The target was the DUF7347 domain-containing protein from Acidianus, possibly a single domain of it.

Target sequence: MYENVMKSLVKENGFKEYSRDLLMDLNRIIKDKTRKNILIYLKNKGKAAYSEILRDMKLSTGKLNYHLKILELLIEKEGEYYKLNEKGNNSLV

Starting nanobody (VHH), numbered sequentially along the chain: QVQLVESGGGLVQVGGSLRLSCVVSGSDIAGGIMGWYRQAPGKRREMVADILPLGRTSYAGSVKGRFTISRDNAKKTSYLQMNNVKPEDTGVYYCRLEDEESYWGQGTQVTVSS

Modelled complex:
């Protein structure tokens, strides 16, 4: 868990150095089952609209809004679609 | 039961400052999003500011640069520092705790007088 997140960020760290606080924050984000499932969903789909995530993950708007706000470090918005950013893709390894 | 209690509201002069507090009982706040919303008479409740568990903040454009949201997880408290207040800031200010559920306080009145 923690070590896997560290290995992923160290591999990317050939260009940047991540703080211990950032690594602890990423770990807390990905430990939640719903957030992990959203990240996996986005990785498998490439990108998805809000309504697709709501429907396919069977979430209420309140729950999805909450989790997407927490995931802001690991996702980005391209037009109306959500997708993993570089950190998000690396967090699933 | 999760309960949120706002305090610190009152009368403040234009250009003045006021600090609102929101104390949460019945839950810790570490994993939740804390927010402040306001409602003026005859208007919809609007987001003023929020702060994520990791400390990232967002503000309504009308308050950016004047208001500051903060949190103290150990005290289960969120704060809204209101500086350089304007008449448009008058309203009832509500605290919100959001995790998979959403919890609201009772509101505290802020009245900006000239």
């Amino acid at each position: 868990m923690y070590e896997n997140v560290m290995k992923s960020l160290v591999k990317e760290n050939g260009f940047k150095e991540y703080s211990r606080d950032l690594l602890m924050d990423l770990n807390r984000i990905i430990k939640d089952k719903t957030r992990k499932n959203i990240l996996i969903y986005l990785k498998n789909k490439g990108k998805a609209a809000y309504s697709e995530i709501l429907r396919d993950m069977k979430l209420s708007t309140g729950k999805l809004n909450y989790h997407l706000k927490i995931l802001e470090l690991l996702i980005e918005k391209e037009g109306e679609y959500y997708k993993l950013n570089e950190k998000g893709n690396n967090s699933l390894v | 039961q999760v309960q949120l209690v706002e305090s610190g509201g009152g009368l403040v002069q234009v250009g003045g400052s006021l600090r609102l507090s929101c104390v949460v009982s019945g839950s810790d706040i570490a994993g939740g999003i804390m927010g402040w919303y306001r409602q003026a008479p005859g208007k919809r409740r609007e987001m003023v500011a929020d702060i994520l568990p990791l400390g990232r903040t967002s503000y309504a454009g009308s308050v950016k640069g004047r208001f500051t949201i903060s949190r103290d997880n150990a005290k289960k408290t969120s704060y809204l520092q209101m500086n350089n207040v304007k008449p448009e800031d008058t309203g009832v200010y509500y605290c919100r705790l959001e995790d998979e559920e959403s919890y609201w306080g009772q509101g505290t009145q802020v009245t900006v007088s000239s």

All structures and all changes in binding described here were computed predictions, and none was measured.

The first mutant carried R56W in the binder's CDR2 and was predicted to bind more weakly than the starting design. R56 had lain against E72, in a target loop, and formed a salt bridge with it. Tryptophan cannot supply that positive charge, which may explain the loss, although the mutant could not be placed reliably on the target. The starting design remained the running best.

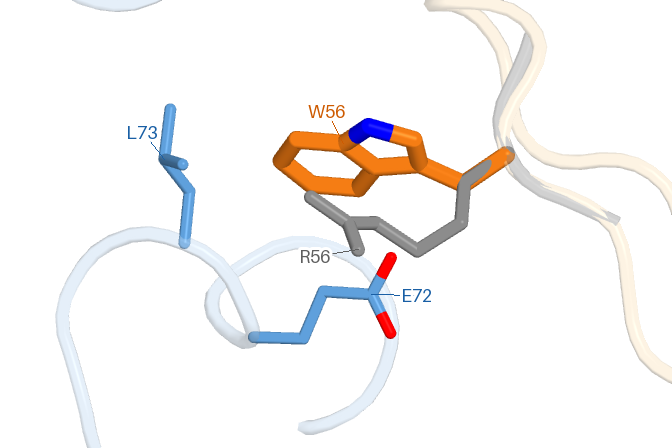
R56W near target E72 and L73, with the mutant overlaid on the earlier pose, the old side chain in gray, the new one in orange and target residues in blue. Throughout, dashed lines are the polar contacts of just the one model drawn; the text goes by what most predictions agree on, which may be fewer bonds.

P53G, also in CDR2, was predicted to bind worse than the running best. The proline had rested on I70 in a target helix. Glycine removes that nonpolar surface and frees a backbone that proline restrains. Either effect could have mattered, but the mutant's binding mode was too uncertain to tell.

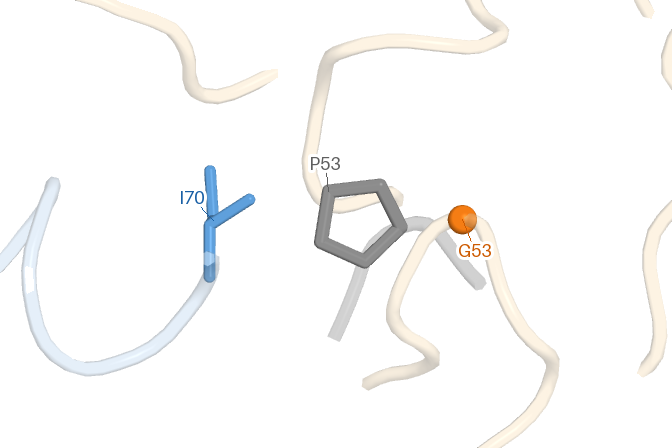
P53G shown with target I70.

With D99M in CDR3, the nanobody was predicted to bind more tightly. Both the aspartate and the methionine lay against target Y66, while binder I33 lost its contact with that tyrosine. A flexible, nonpolar side chain probably suited the aromatic ring better than a carboxylate, which is costly to shield from water. This mutant became the running best.

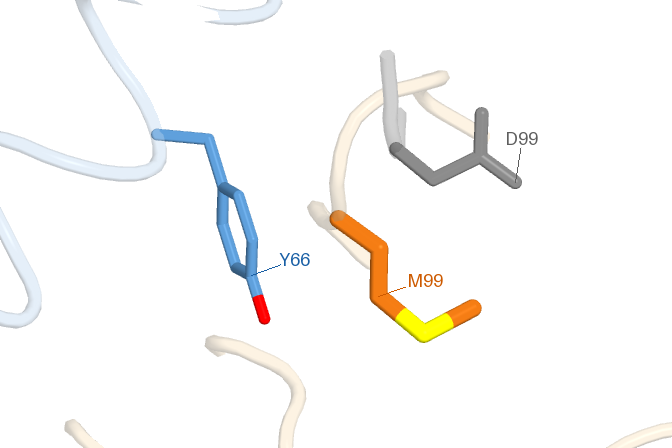
D99M beside target Y66.

The CDR2 edit P53Y gave a mutant that was predicted to bind more weakly than the running best. Tyrosine kept the proline's contact with target I70 and also reached target D25 and I29, so lost packing did not explain the result. The proline may instead have been valuable for the shape it imposed on the loop.

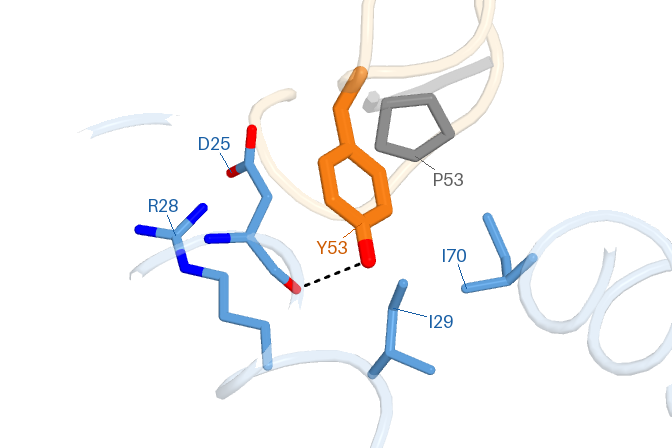
P53Y among target D25, R28, I29 and I70.

E100Y in CDR3 was predicted to bind much worse. The glutamate had packed against target K63, Y66 and H67 and made a hydrogen bond to H67. No dependable complex was obtained with tyrosine. A bulky, neutral ring was plausibly a poor substitute for a carboxylate next to a lysine and a histidine, and the edit was discarded.

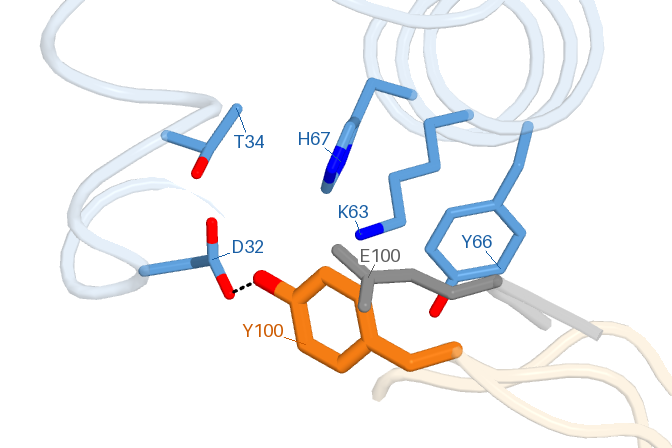
E100Y with target D32, T34, K63, Y66 and H67.

The mutant carrying I33M in CDR1 was predicted to bind far more weakly than the running best. I33 had sat against target K69 and I70, whereas the methionine mutant had no well-defined position on the target. Since both residues are hydrophobic, the compact, branched shape of isoleucine may have been what this site required.

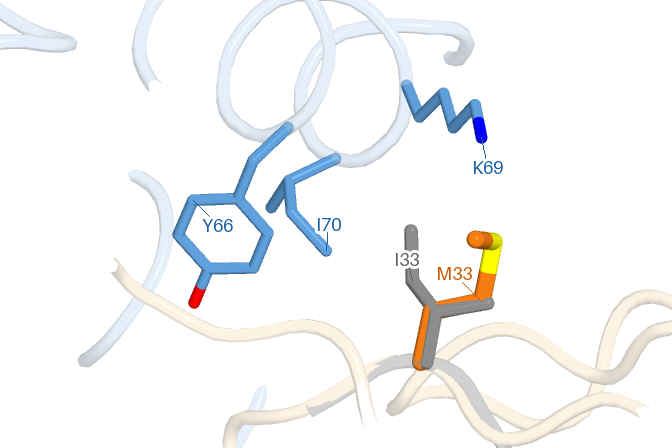
I33M near target Y66, K69 and I70, with the mutant overlaid on the earlier pose.

G31S in CDR1 left predicted binding essentially unchanged. Glycine and serine both made a backbone hydrogen bond to target Y66, and the small hydroxyl side chain found no partner of its own. The position evidently tolerated a side chain, but serine offered no advantage and was not retained.

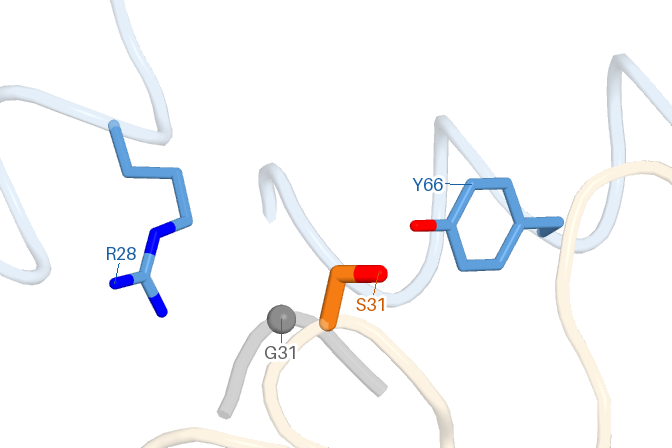
G31S with target R28 and Y66.

Introducing R96Y in CDR3 produced a mutant predicted to bind much more weakly. R96 had been close to target K69, an apparently unfavorable pairing of positive charges, yet its replacement left the binding geometry unresolved. The contacts did not explain this. The arginine may have helped organize the binder's own loops, or tyrosine may have fitted poorly there.

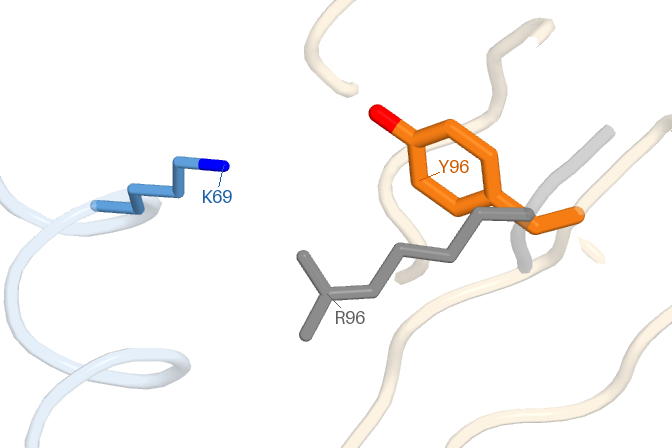
R96Y near target K69.

E100D in CDR3 was predicted to bind worse than the running best. Aspartate preserved the hydrogen bond to target H67 and the contact with K63, but no longer packed against Y66 or H67. Because the charge was the same, the extra methylene of glutamate appeared to matter. The loss was smaller than with tyrosine, suggesting that the acidic group also contributed.

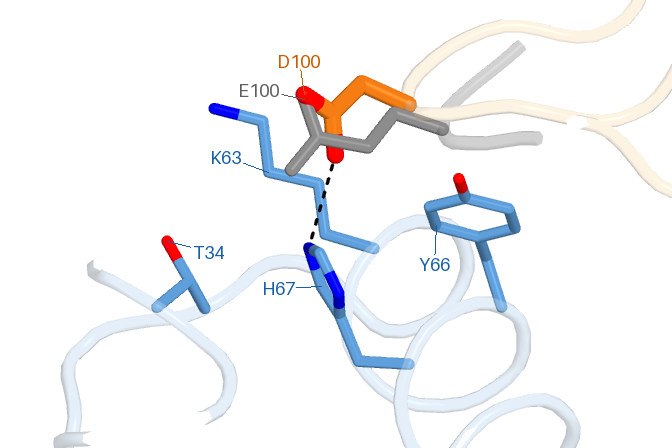
E100D with target T34, K63, Y66 and H67.

The G31W mutant, altered in CDR1, was predicted to bind better. The backbone hydrogen bond to target Y66 persisted, and the indole now lay across target R28, I29 and I70, which glycine had left untouched. A broad aromatic ring can cover both isoleucine side chains and the flank of an arginine, and this added packing was the likely source of the gain. G31W joined D99M in the running best.

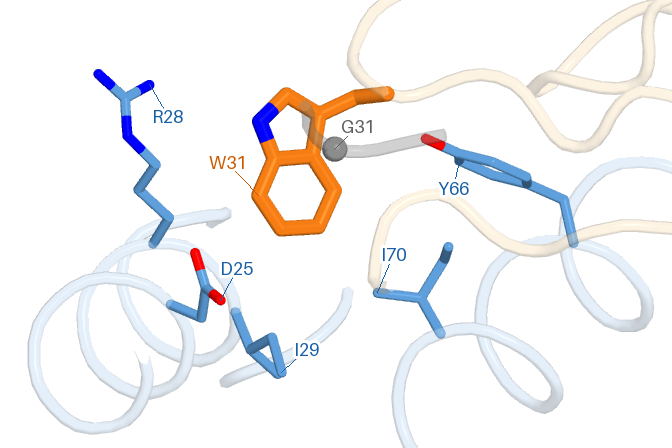
G31W among target D25, R28, I29, Y66 and I70.

L52H in CDR2 was predicted to bind more tightly than the running best. Histidine maintained the leucine's packing on target E72 and added a hydrogen bond to the backbone of target K69. Backbone carbonyls near the end of a helix often lack partners, so an imidazole able to donate a hydrogen bond probably suited this spot better than a purely nonpolar group. The edit was carried forward, giving a running best with D99M, G31W and L52H.

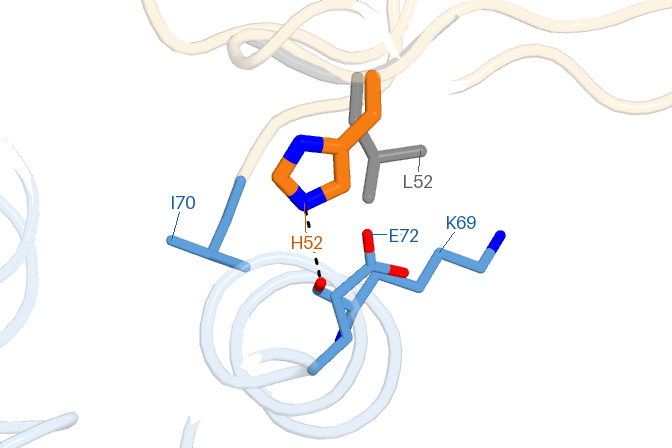
L52H beside target K69, I70 and E72.

After the CDR1 edit W31D, the nanobody was predicted to bind about as well as the running best. Aspartate gave up the packing on target I29 and I70, but stayed against R28, formed a salt bridge with it and kept the backbone hydrogen bond to Y66. Binder A30 also gained a backbone hydrogen bond to target R28, and binder H52 both touched target I70 and hydrogen-bonded to its backbone. These interactions seemed to offset the loss of the ring. Tryptophan was retained.

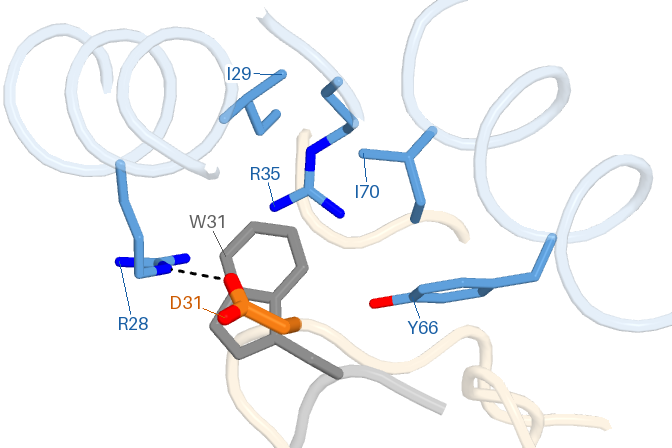
W31D with target R28, I29, R35, Y66 and I70.

The reversion W31G was predicted to bind more weakly. Only the backbone hydrogen bond to target Y66 remained at this position, without the packing on R28, I29 and I70. Binder A30 came to touch target R28, and binder H52 gained packing and a hydrogen bond at target I70, but these apparently did not compensate. Tryptophan thus kept its advantage over glycine when H52 was present.

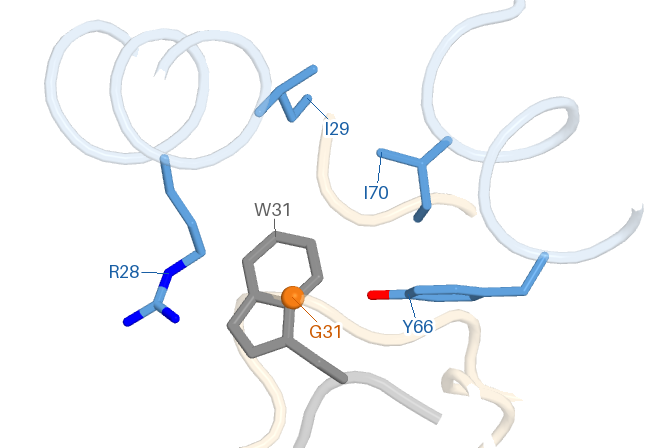
W31G with target R28, I29, Y66 and I70.

P53R in CDR2 yielded a mutant predicted to bind worse than the running best. Arginine formed a salt bridge with target D25 but abandoned the proline's contact with I70. Binder H52 exchanged its hydrogen bond to the backbone of target K69 for simple packing, and binder L54 left target D25. Binder I33 regained target Y66, and binder R96 was no longer close to target K69. Taken with the glycine and tyrosine mutants, these shifts suggested that proline held CDR2 in a favorable conformation.

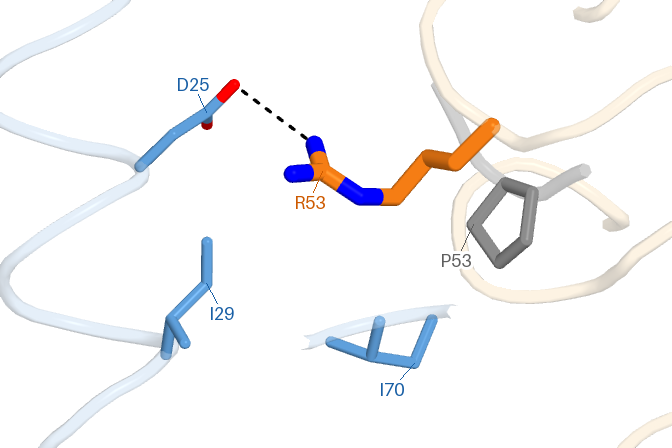
P53R near target D25, I29 and I70.

W31L in CDR1 was predicted to bind more weakly. Leucine retained the packing on target R28 and I29 and the backbone hydrogen bond to Y66, but did not reach I70. Elsewhere, binder D28 formed a salt bridge with target R28, binder H52 touched target I70, and binder L54 moved from target D25 to I29. Leucine offered neither the breadth of tryptophan nor the charge of aspartate, which may be why it fell short.

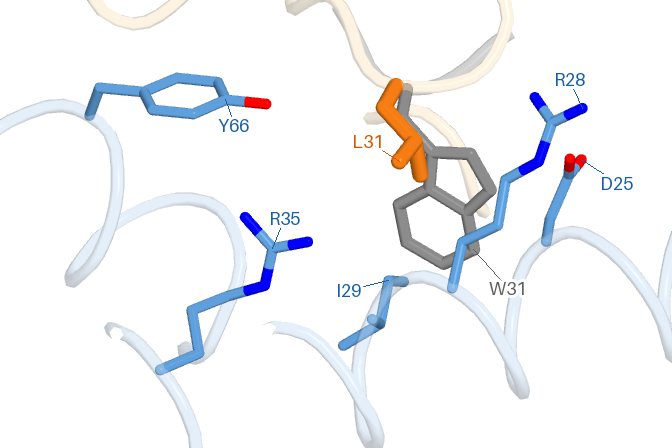
W31L with target D25, R28, I29, R35 and Y66, the earlier binder overlaid on the new pose.

With W31R at the same CDR1 position, the mutant was predicted to bind worse than the running best. Arginine kept the backbone hydrogen bond to target Y66 but none of the tryptophan's packing. Binder H52 picked up packing and a hydrogen bond at target I70, and binder L54 reached target I29. A positive side chain was probably ill-suited to the neighborhood of target R28, with which aspartate had paired.

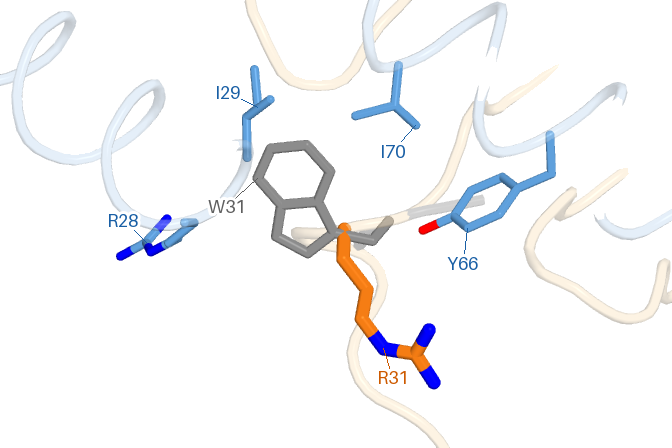
W31R with target R28, I29, Y66 and I70.

The CDR3 charge reversal E100R was predicted to bind far worse. Glutamate had fitted against target K63, Y66 and H67, hydrogen-bonding to the histidine, whereas no trustworthy arrangement emerged for the arginine mutant. Repulsion from K63 and extra bulk were both plausible causes. As with tyrosine, removing the carboxylate cost more than shortening the side chain.

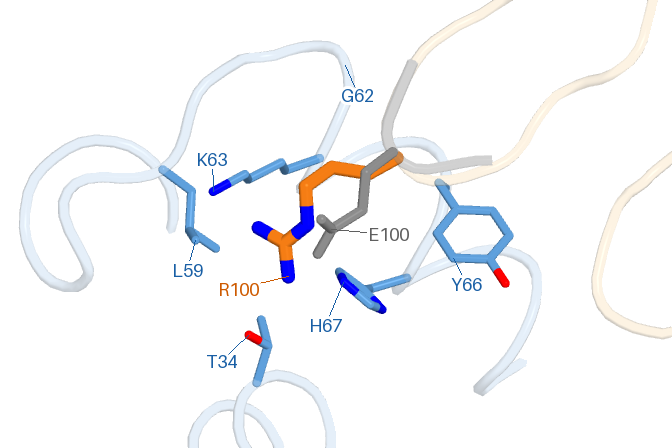
E100R near target K63, Y66 and H67, with the mutant overlaid on the earlier pose.

E98Q in CDR3 made no appreciable difference to predicted binding. Glutamate had packed on target K69 and formed a salt bridge with it, while glutamine only grazed target N65, Y66 and K69. However, binder D50 now made a salt bridge to K69, as it had in the starting design, and may have substituted for E98. Binder W31 also reached target D25, binder H52 gained a hydrogen bond to the backbone of target I70, and binder L54 lost target L73. The running best kept E98.

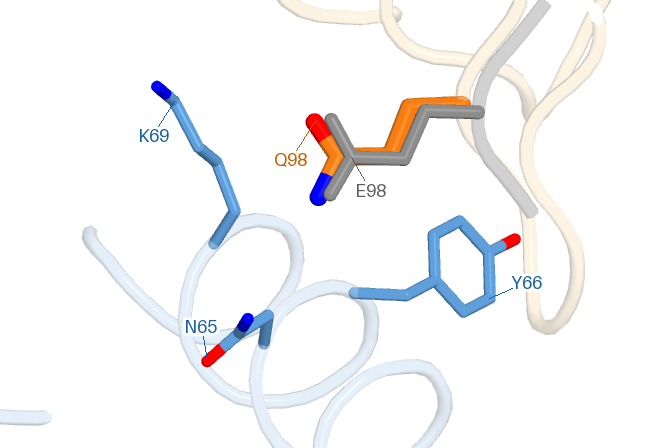
E98Q beside target N65, Y66 and K69.

The R56N mutant, altered in CDR2, was predicted to bind more weakly than the running best. Asparagine still packed on target E72, but a neutral hydrogen bond replaced the salt bridge. Binder H52 switched its hydrogen bond from the backbone of target K69 to E72 and came to pack on K69, while binder I33 touched target Y66. Together with R56W, this suggested that a positive charge was preferred opposite E72.

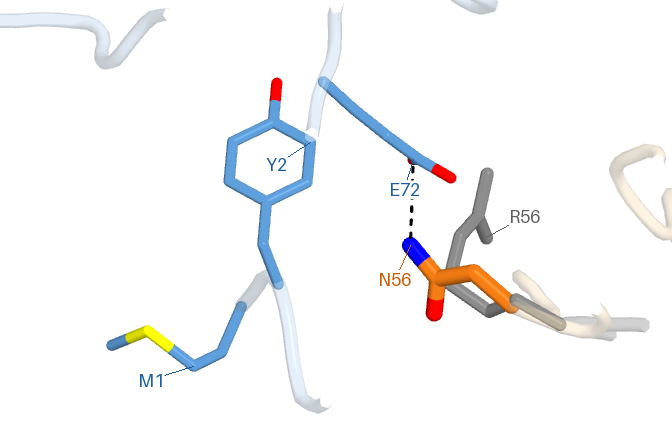
R56N with target M1, Y2 and E72.

The best design overall combined G31W, L52H and D99M and was predicted to bind much more tightly than the starting nanobody. Its interface was modelled with moderate confidence.

Final sequence: QVQLVESGGGLVQVGGSLRLSCVVSGSDIAWGIMGWYRQAPGKRREMVADIHPLGRTSYAGSVKGRFTISRDNAKKTSYLQMNNVKPEDTGVYYCRLEMEESYWGQGTQVTVSS

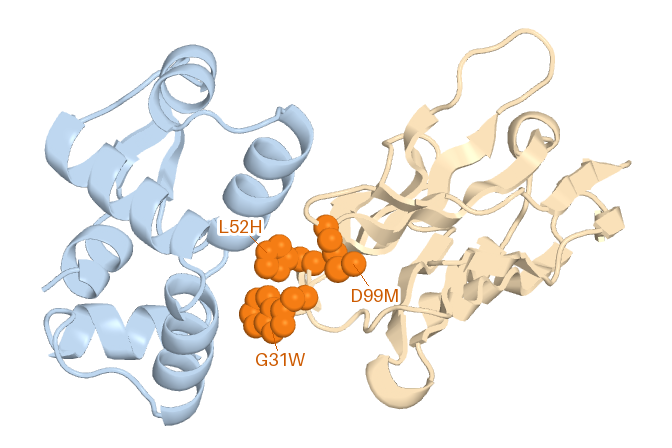
The final complex, with the target in pale blue, the binder in pale orange and the side chains that differ from the start as orange spheres.

Overall, the predictions favored a binder that covered the target's helical surface from K63 to I70, with support at R28 and I29 on one side and the E72 loop on the other. In CDR1, position 31 did best with tryptophan spanning target R28, I29 and I70, or with aspartate pairing with R28, while position 33 favored isoleucine near target K69. In CDR2, the preferred residues were histidine at 52 for a hydrogen bond to the target backbone, proline at 53 against target I70, and arginine at 56 opposite target E72. In CDR3, they were methionine at 99 against target Y66 and glutamate at 100, long enough to pack among target K63, Y66 and H67. The salt bridge from binder E98 to target K69 appeared dispensable, perhaps because binder D50 could take over.

The predictions most strongly disfavored tyrosine or arginine at binder position 100, methionine at 33 and tyrosine at 96, even though the original R96 lay near a like charge. They also argued against replacing P53, shortening E100, removing the charge at 56, or exchanging W31 for glycine, leucine or arginine. Additional contacts or a new salt bridge did not by themselves ensure tighter predicted binding, particularly when they came at the expense of the CDR2 proline.